# Antibody substitutions at a helical surface of an LLM class flavin-dependent oxidoreductase

Target, an LLM class flavin-dependent oxidoreductase or one domain of it: MTWKNEIKSILVKENISMNELNNLMNEYNNKNNTVENLRQKINNETMKYSEILTIANLIGYEVVWKKKEK

Starting antibody Fv: VH: EVQLVESGGGLVQPGGSLRLSCAASEFTLSKYFMSWVRQAPGKGLEWVSVIFTLGGTQYADSVKGRFTISRDNSKNTLYLQMNSLRAEDTGVYYCARLKRGTFDYWGQGTLVTVSS VL: DIQMTQSPSSLSASVGDRVTITCQASQDISSYLNWYQQKPGKAPKLLIFDATKLQTGVPSRFSASGSGTDFTFTISSLQPEDIATYYCHQSDEFPYTFGQGTRLEIK

Folding the sequences together gives this model.
Amino acid sequence: MTWKNEIKSILVKENISMNELNNLMNEYNNKNNTVENLRQKINNETMKYSEILTIANLIGYEVVWKKKEK
Amino acid sequence: EVQLVESGGGLVQPGGSLRLSCAASEFTLSKYFMSWVRQAPGKGLEWVSVIFTLGGTQYADSVKGRFTISRDNSKNTLYLQMNSLRAEDTGVYYCARLKRGTFDYWGQGTLVTVSS
Amino acid sequence: DIQMTQSPSSLSASVGDRVTITCQASQDISSYLNWYQQKPGKAPKLLIFDATKLQTGVPSRFSASGSGTDFTFTISSLQPEDIATYYCHQSDEFPYTFGQGTRLEIK
């Protein structure tokens, strides 16, 4: 499962629109990026991992690494 | 007019706990990023914590694991639970509204003194 | 973490003087730099945001400039009510950090 599918799934589950997420990202980063810019970064998978962690933190999630068992 | 009123400061021994409150009026607290910022006596400002509009939080390294920022939207009130207090936590604690990277409204602060 | 270094730590000037305070960031923060005034016994007050923009209601004798790592705050003609400590604050990334402050006095 790709990270973009995970984020989109969480946004649907939490009823968070792309516009709301864009507003949060802009507020966090003190920027004025368009919602289309954000949508393209998610869809094209051009976000840095640090940006993905920021999204998770803003919406009250944390990203964890779990060591696989055999 | 936007107002933030902190309360709950006082004298506490090292290792003790204290809960600060910040009552907001004339705006909906949950629609803004909200922070605690502290100032040790005669010293500068130190950012402590932020709570984001959807409930995520971040903390300064110096307080991580010991302090918890939270809010009660029905009371329009921000909280800071402070555990395992140390002398270096002594200072005035300000509640501040965060908008576009700026602290545009501040309370008058509440004094926390951690002393044996 | 981004360290903010203010100069000078304290400053004494006469009414009518031009006062300049500098702030240096340990890394490029673009224009994500703000200035606050704190009068004795009071909470800080936002004066300047985005490095150069005056907050509403702030007198025009206050100004600021800079981008990247070097920032300057200026009071063009010092007034008695400007006695305060001034702080720069970077808002490029968490943890947000402040300069150590510049205490301004009238001599």
């Amino acid at each position: 499962m790709t990270w973009k599918n995970e984020i989109k799934s969480i946004l649907v589950k939490e009823n968070i629109s792309m516009n709301e997420l864009n507003n949060l990202m802009n507020e966090y980063n003190n920027k004025n990026n368009t919602v289309e810019n954000l949508r393209q970064k998610i869809n094209n998978e051009t976000m840095k991992y640090s940006e993905i962690l920021t999204i998770a933190n803003l919406i009250g999630y944390e990203v964890v690494w779990k060591k696989k068992e055999k | 007019e936007v107002q933030l009123v902190e309360s709950g400061g006082g004298l506490v021994q090292p290792g003790g706990s204290l809960r600060l409150s910040c009552a907001a009026s004339e705006f909906t607290l949950s629609k803004y990023f909200m922070s605690w910022v502290r100032q040790a006596p005669g010293k500068g400002l130190e950012w402590v914590s932020v709570i984001f509009t959807l409930g995520g939080t971040q903390y300064a390294d110096s307080v991580k694991g010991r302090f918890t920022i939270s809010r009660d939207n029905s009371k329009n009130t921000l909280y800071l639970q402070m555990n395992s207090l140390r002398a270096e936590d002594t200072g005035v604690y300000y509640c501040a509204r965060l908008k576009r990277g700026t602290f545009d409204y501040w309370g008058q602060g509440t004094l926390v003194t951690v002393s044996s | 973490d981004i360290q903010m270094t203010q100069s000078p730590s304290s400053l004494s000037a006469s009414v009518g003087d031009r006062v300049t305070i500098t702030c240096q960031a340990s890394q490029d923060i673009s224009s994500y730099l703000n200035w606050y005034q704190q009068k004795p016994g009071k909470a800080p007050k936002l004066l300047i945001f985005d490095a150069t923009k005056l907050q509403t209601g702030v007198p025009s004798r206050f100004s600021a400039s800079g981008s990247g790592t070097d920032f300057t705050f200026t009071i063009s003609s010092l007034q008695p009510e400007d006695i305060a400590t001034y702080y720069c604050h970077q808002s490029d990334e968490f943890p947000y950090t402040f300069g150590q402050g510049t205490r301004l006095e009238i001599k």

The site comprised helical target residues, including L24, E27, Y28, N57, L58 and I59, and loop residues such as I16, N30 and K31. Initially, heavy F33, F52 and L54 covered its hydrophobic side chains, while heavy R100, light Y32 and light D50 gathered around target N30.

Numbering is sequential along each chain, and binder residues are marked heavy or light. All structures and outcomes were computed by a prediction model, and real binding may differ.

## CDR-H3 and the target's N30 loop

The first trial combined heavy F52Y+K99E+R100Q with light Y96L. Heavy F52 had packed on target Y28, N57 and L58, while heavy K99 and light Y96 only grazed target E27 and Y28, respectively. Heavy R100 had hydrogen-bonded to target N26, E27, N30 and K31. Introducing the set gave a steep decline in predicted binding, and no reliable pose emerged. Removing two positive charges and adding a negative one near target E27 was plausibly unfavorable, although no substitution was isolated.

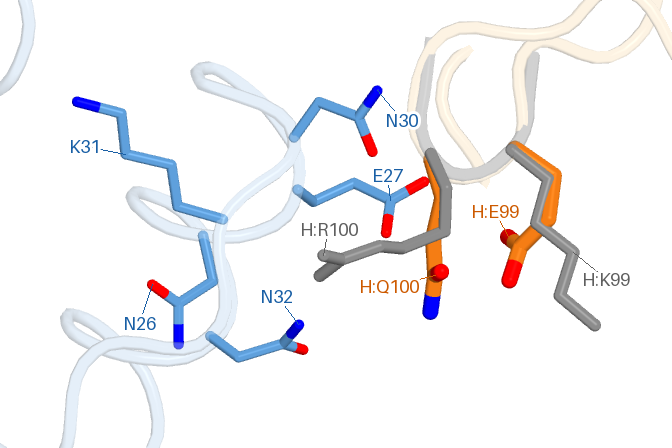
Heavy R100Q+K99E, overlaid on the earlier pose near target E27, N30 and K31, with old side chains gray, new ones orange and target residues blue. Each close-up shows one of several predicted models, with close polar atoms joined by dashes; a bond that most other predictions lack is treated as absent in the text.

Trial 2 made heavy R100L+G101E and light Y32L+S91L. Besides the arginine's network, this affected light Y32, which lay against target N30 and bonded to its backbone, and heavy G101 and light S91, which brushed the same asparagine. The changes were predicted to render the binder far less potent than the starting design, and it could not be placed with confidence. Leucine side chains cannot form hydrogen bonds, so the polar loop may have been left without partners.

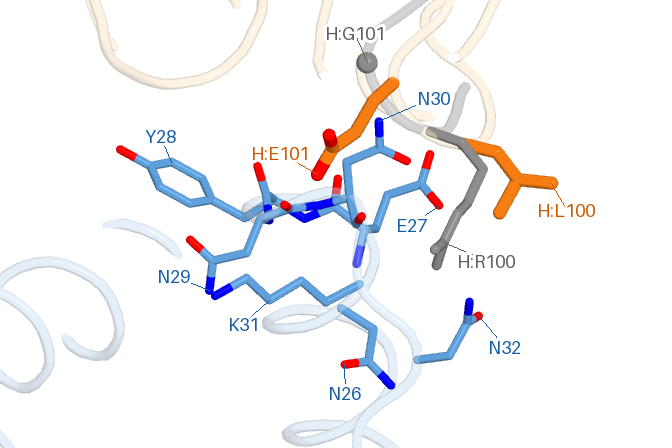
Heavy R100L+G101E, overlaid on the earlier pose beside target residues N26 to N32.

## The flanks at target N57 and N30

Trial 3, heavy T57S, removed a methyl group from a residue in marginal contact with target N57. The expectation from the model was that binding stayed about the same. Serine touched N57 just as lightly, suggesting that the methyl contributed little, although heavy R100 ceased to pack on target N30. The substitution was not retained.

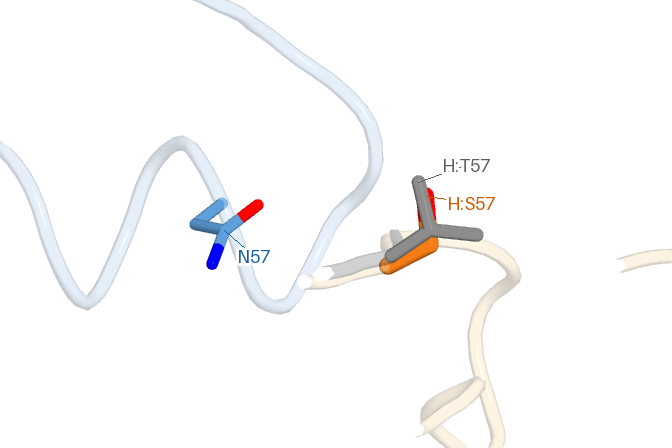
Heavy T57S beside target N57.

Trial 4 introduced light D92Y, replacing an aspartate with no persistent target contact. Following this substitution, predicted binding was enhanced, and the variant became the best design so far. The tyrosine made no lasting contact either, while heavy Q58 lost its hydrogen bond to target N57 and heavy R100 its packing on target N30. These contacts did not explain the gain.

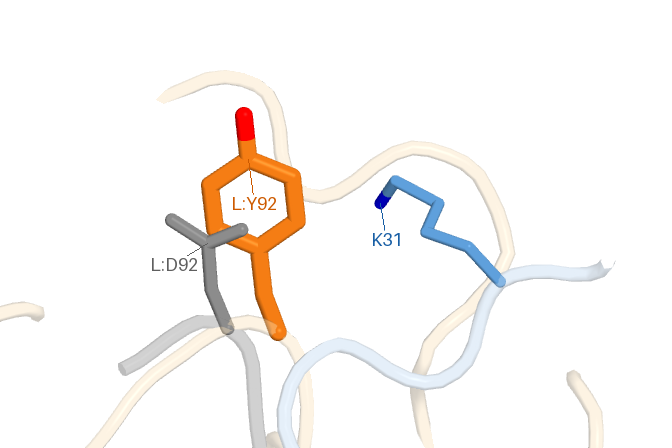
Light D92Y with target K31.

Trial 5 joined heavy F52D+G101T to light Y32F+Y92W. In the best design so far, heavy F52 still covered target Y28, N57 and L58, the backbone of heavy G101 bonded to target N30, and light Y32 bonded to target N30 and K31. Light Y92 had no stable contact. So altered, the binder was predicted to engage the target much less readily, with no dependable pose. A carboxylate against hydrophobic side chains was a likely liability, though the other substitutions could have contributed.

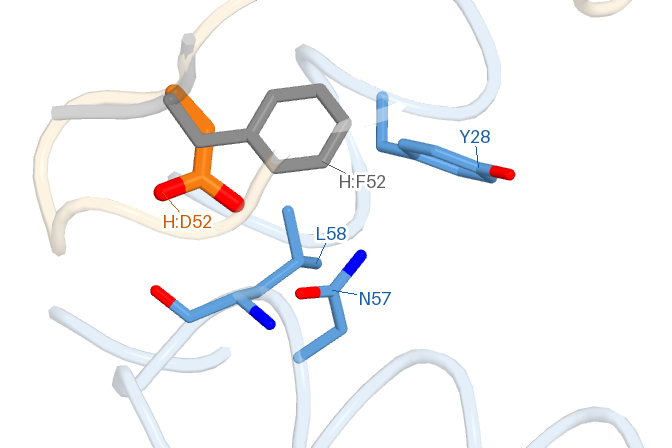
Heavy F52D, overlaid on the earlier pose against target Y28, N57 and L58.

Trial 6 made heavy Q58M+G101L and light Y32N+F94L. Heavy Q58 had been hydrogen-bonded to target Y28, on which light F94 packed, while heavy G101 and light Y32 held the N30 loop. The result was a large fall in modelled binding. Heavy M58 packed on target N57 and heavy L101 on target Y28, but light L94 scarcely reached Y28 and light N32 had no regular contact. Heavy G56 gained a backbone bond to target L58, whereas heavy T57 and light S91 lost theirs to target N57 and N30. The new contacts apparently could not repay the lost hydrogen bonds and aromatic packing.

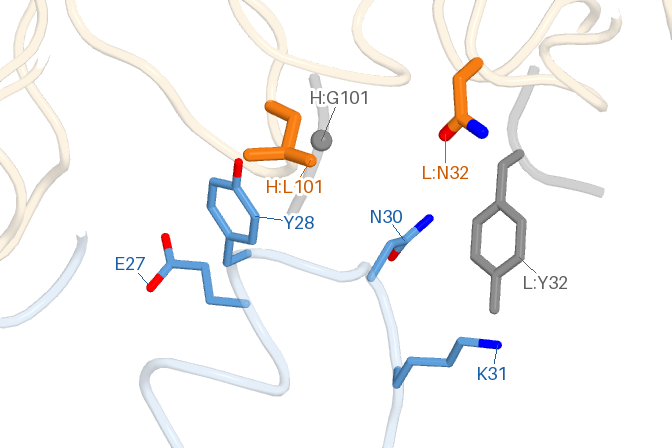
Heavy G101L and light Y32N near target E27, Y28, N30 and K31.

## The heavy chain over target L24, E27 and L58

Trial 7 tested heavy F33T, at a ring that packed on target L24, E27 and Y28. This was predicted to render the binder much less potent than the best design so far, and no convincing pose was found. With its neighbors unchanged, the small threonine probably left too much of that surface uncovered.

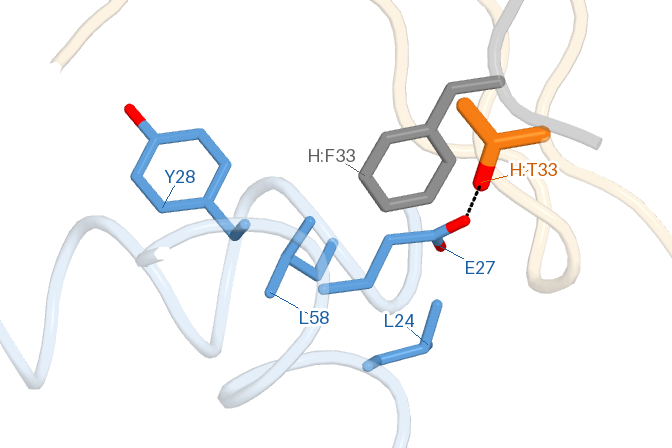
Heavy F33T with target L24, E27, Y28 and L58.

Trial 8 made heavy F33T+F52Y+T53S+K99Y. The two phenylalanines had together covered target L24, E27, Y28, N57 and L58, while heavy T53 and K99 grazed target L24 and E27, respectively. The model suggested that this combination strengthened binding, and all four substitutions were carried forward.

Heavy T33 now hydrogen-bonded to target E27, heavy Y99 packed on that glutamate, and heavy Y52 lay on target Y28 and L58. Heavy S53 still only brushed target L24. Heavy L54 extended its packing to target E20 and L21, and heavy G56 bonded to the backbone of target L58, although heavy T57, Q58 and R100 each lost a hydrogen bond. The contrast with trial 7 showed that the threonine's effect depended on its neighbors. Heavy Y99 may have replaced the lost ring's contact with E27, but its share of the gain was not isolated.

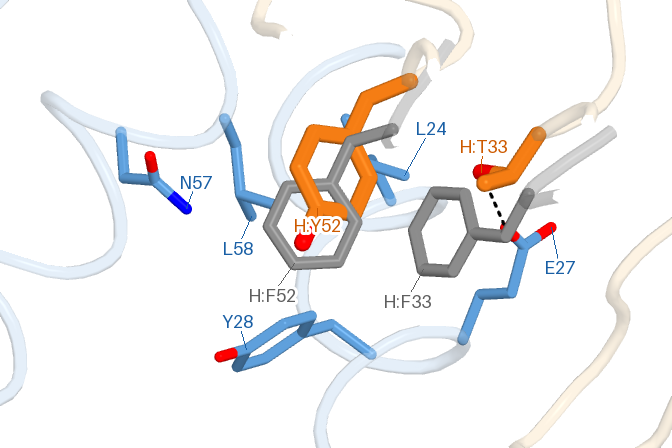
Heavy F52Y+F33T with target L24, E27, Y28, N57 and L58.

Trial 9, heavy L54P, changed a leucine nestled among target I16, E20, L21, L24 and I59. Predicted binding was sharply reduced afterwards, leaving the pose uncertain. Proline has less reach and constrains the backbone, so it probably underfilled this largely hydrophobic patch and may have distorted CDR-H2.

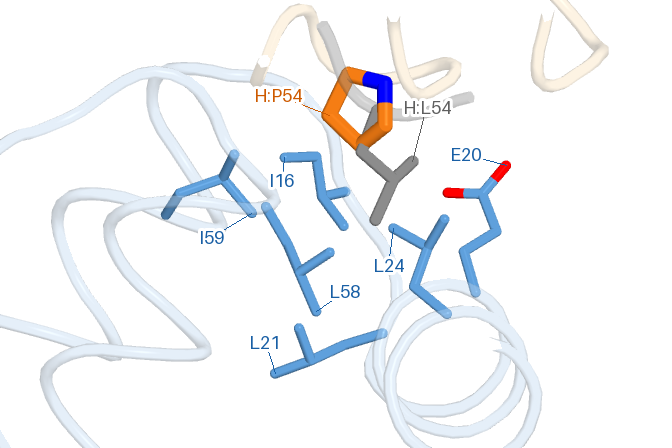
Heavy L54P among target I16, E20, L21, L24, L58 and I59.

Trial 10 made heavy G56D+L98R. The glycine had formed a backbone-to-backbone hydrogen bond with target L58, and the leucine had only skimmed target E27. With this pair, the binder was expected to bind far less readily, and its placement was unreliable. An aspartate may have crowded the close backbone approach, or the arginine may have disturbed CDR-H3.

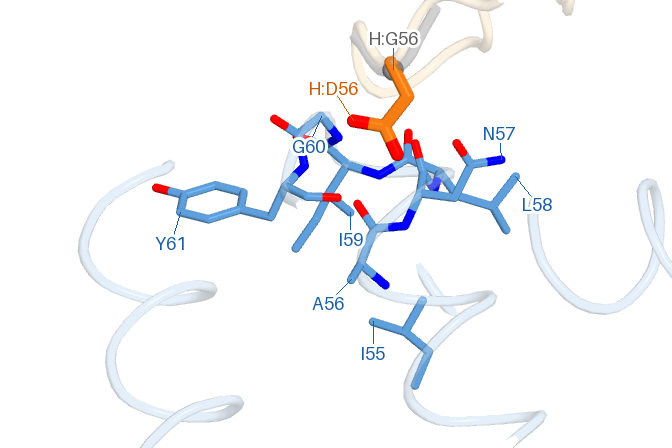
Heavy G56D, overlaid on the earlier pose beside target residues I55 to Y61.

## The aromatic contacts and the rim of the site

Trial 11 tested light Y32N alone, at a tyrosine that by then only grazed target N29 and N30. Introducing it produced no appreciable shift in predicted binding, and it was not kept. The asparagine had no consistent target contact. The position had apparently become dispensable, although this did not establish that it was so in trial 6, when the tyrosine still formed hydrogen bonds.

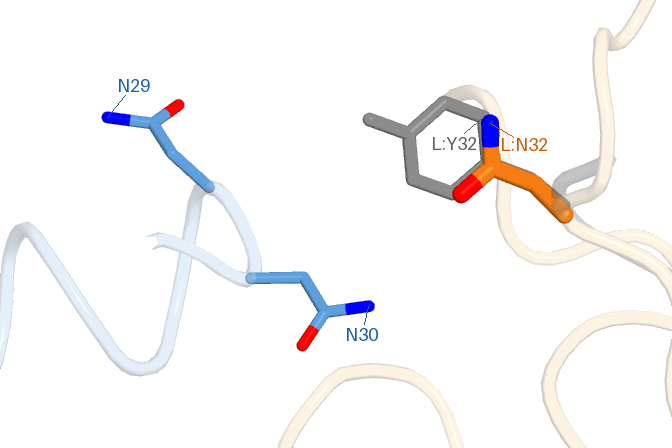
Light Y32N near target N29 and N30.

Trial 12, heavy Y52R, replaced the ring resting on target Y28 and L58. In the model, this made the binder far less potent than the best design so far, with no trustworthy pose. Phenylalanine and tyrosine had both been accommodated here, unlike arginine or the aspartate within trial 5, suggesting a preference for an uncharged aromatic face.

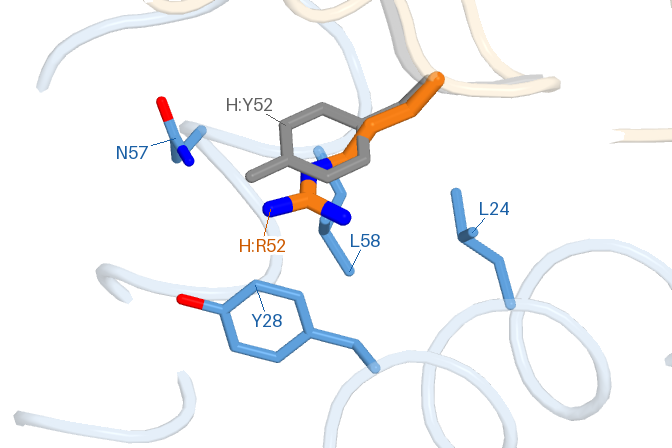
Heavy Y52R, overlaid on the earlier pose with target L24, Y28, N57 and L58.

Trial 13 made heavy T33F+L54G+Y99K+R100Q. Heavy T33 and Y99 had engaged target E27, heavy L54 had filled the hydrophobic patch, and heavy R100 had packed on target E27 and N30 while bonding to N30, K31 and N32. The prediction was that binding weakened greatly. Heavy F33 regained its original packing on target L24, E27 and Y28, but heavy G54 and K99 made only glancing contacts, and heavy Q100 offered just a backbone bond to E27. Heavy Q58 released target N57, while light Y32 and S91 regained contact with target N30. Losing the leucine's packing and the arginine's network together probably outweighed these recoveries.

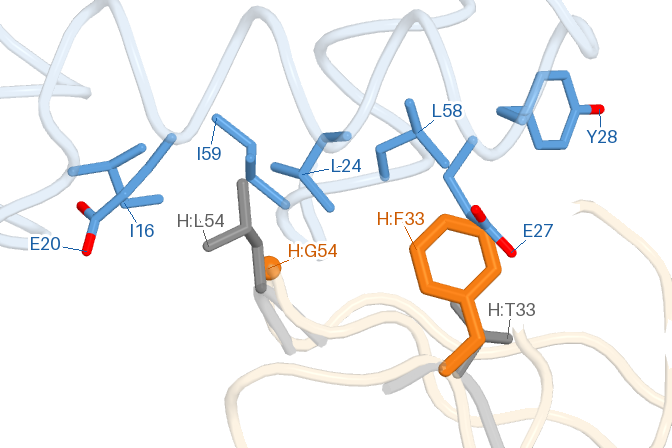
Heavy L54G+T33F with target I16, E20, L24, E27, Y28, L58 and I59.

Trial 14 made heavy Y32H+G55R. The tyrosine had no sustained target contact, and the glycine lightly touched target L58, I59 and G60. Following these substitutions, computed binding improved, and both were retained. Heavy H32 also lacked a steady contact, whereas heavy R55 hydrogen-bonded to the backbone of target E14. The arginine's long reach offered the more visible explanation, though an indirect effect of the histidine could not be excluded.

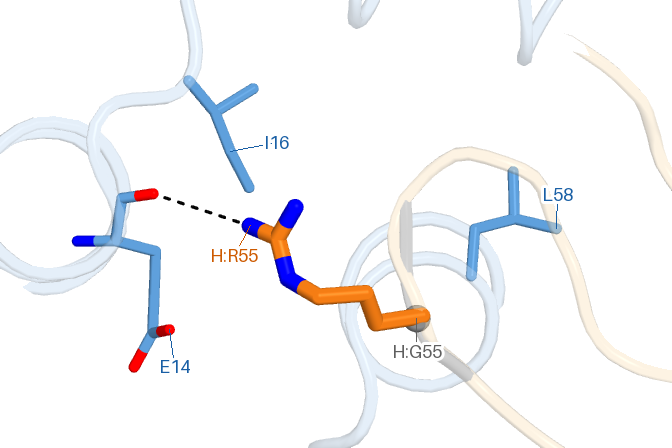
Heavy G55R with target E14, I16 and L58.

Trial 15 made heavy T33K+L54F, altering the hydrogen-bond partner of target E27 and the leucine set against target I16, E20, L21, L24 and I59. The resulting binder was predicted to bind much less readily, and no pose was well supported. Lysine might have paired with the glutamate, but either it or the bulkier phenylalanine may have been too large for the available space.

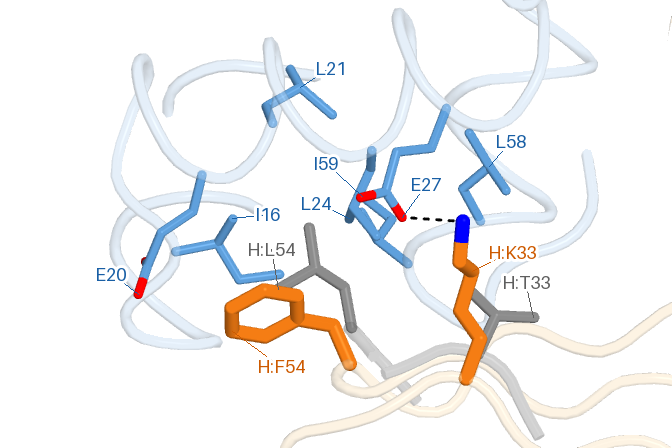
Heavy L54F+T33K with target I16, E20, L21, L24, E27, L58 and I59.

## The assembled interface

The best design overall came from trial 14 and carried heavy Y32H+F33T+F52Y+T53S+G55R+K99Y with light D92Y. Its predicted binding was far better than that of the starting design, and its interface was modelled with confidence.

Final antibody Fv: VH: EVQLVESGGGLVQPGGSLRLSCAASEFTLSKHTMSWVRQAPGKGLEWVSVIYSLRGTQYADSVKGRFTISRDNSKNTLYLQMNSLRAEDTGVYYCARLYRGTFDYWGQGTLVTVSS VL: DIQMTQSPSSLSASVGDRVTITCQASQDISSYLNWYQQKPGKAPKLLIFDATKLQTGVPSRFSASGSGTDFTFTISSLQPEDIATYYCHQSYEFPYTFGQGTRLEIK

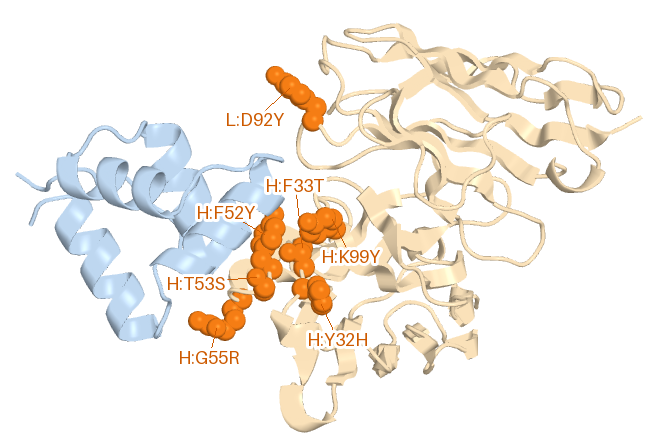
The final complex, with the target pale blue, the binder pale orange and side chains that differ from the start as orange spheres.

The predictions favored a binder that covered the target's hydrophobic surface and supplied hydrogen bonds around it. The core consisted of leucine at heavy 54, fitted among target I16, L21, L24 and I59, and an aromatic ring at heavy 52, over target L24, Y28 and L58. Target E27 was well served by a small hydroxyl side chain at heavy 33 and tyrosine at heavy 99, though the threonine was favored only in company with the other substitutions of trial 8. Around this core, heavy R100 and light D50 bonded to the N30 loop, heavy Q58 to target N57, and heavy G56 and R55 to the backbone of target L58 and E14, respectively.

The predictions argued against proline at heavy 54, arginine at heavy 52 and shrinking heavy 33 in isolation. Less certainly, since the evidence came from combined substitutions, they disfavored aspartate at heavy 52, glycine or phenylalanine at heavy 54, lysine at heavy 33, replacing heavy R100, and adding side chains at heavy G56 or G101.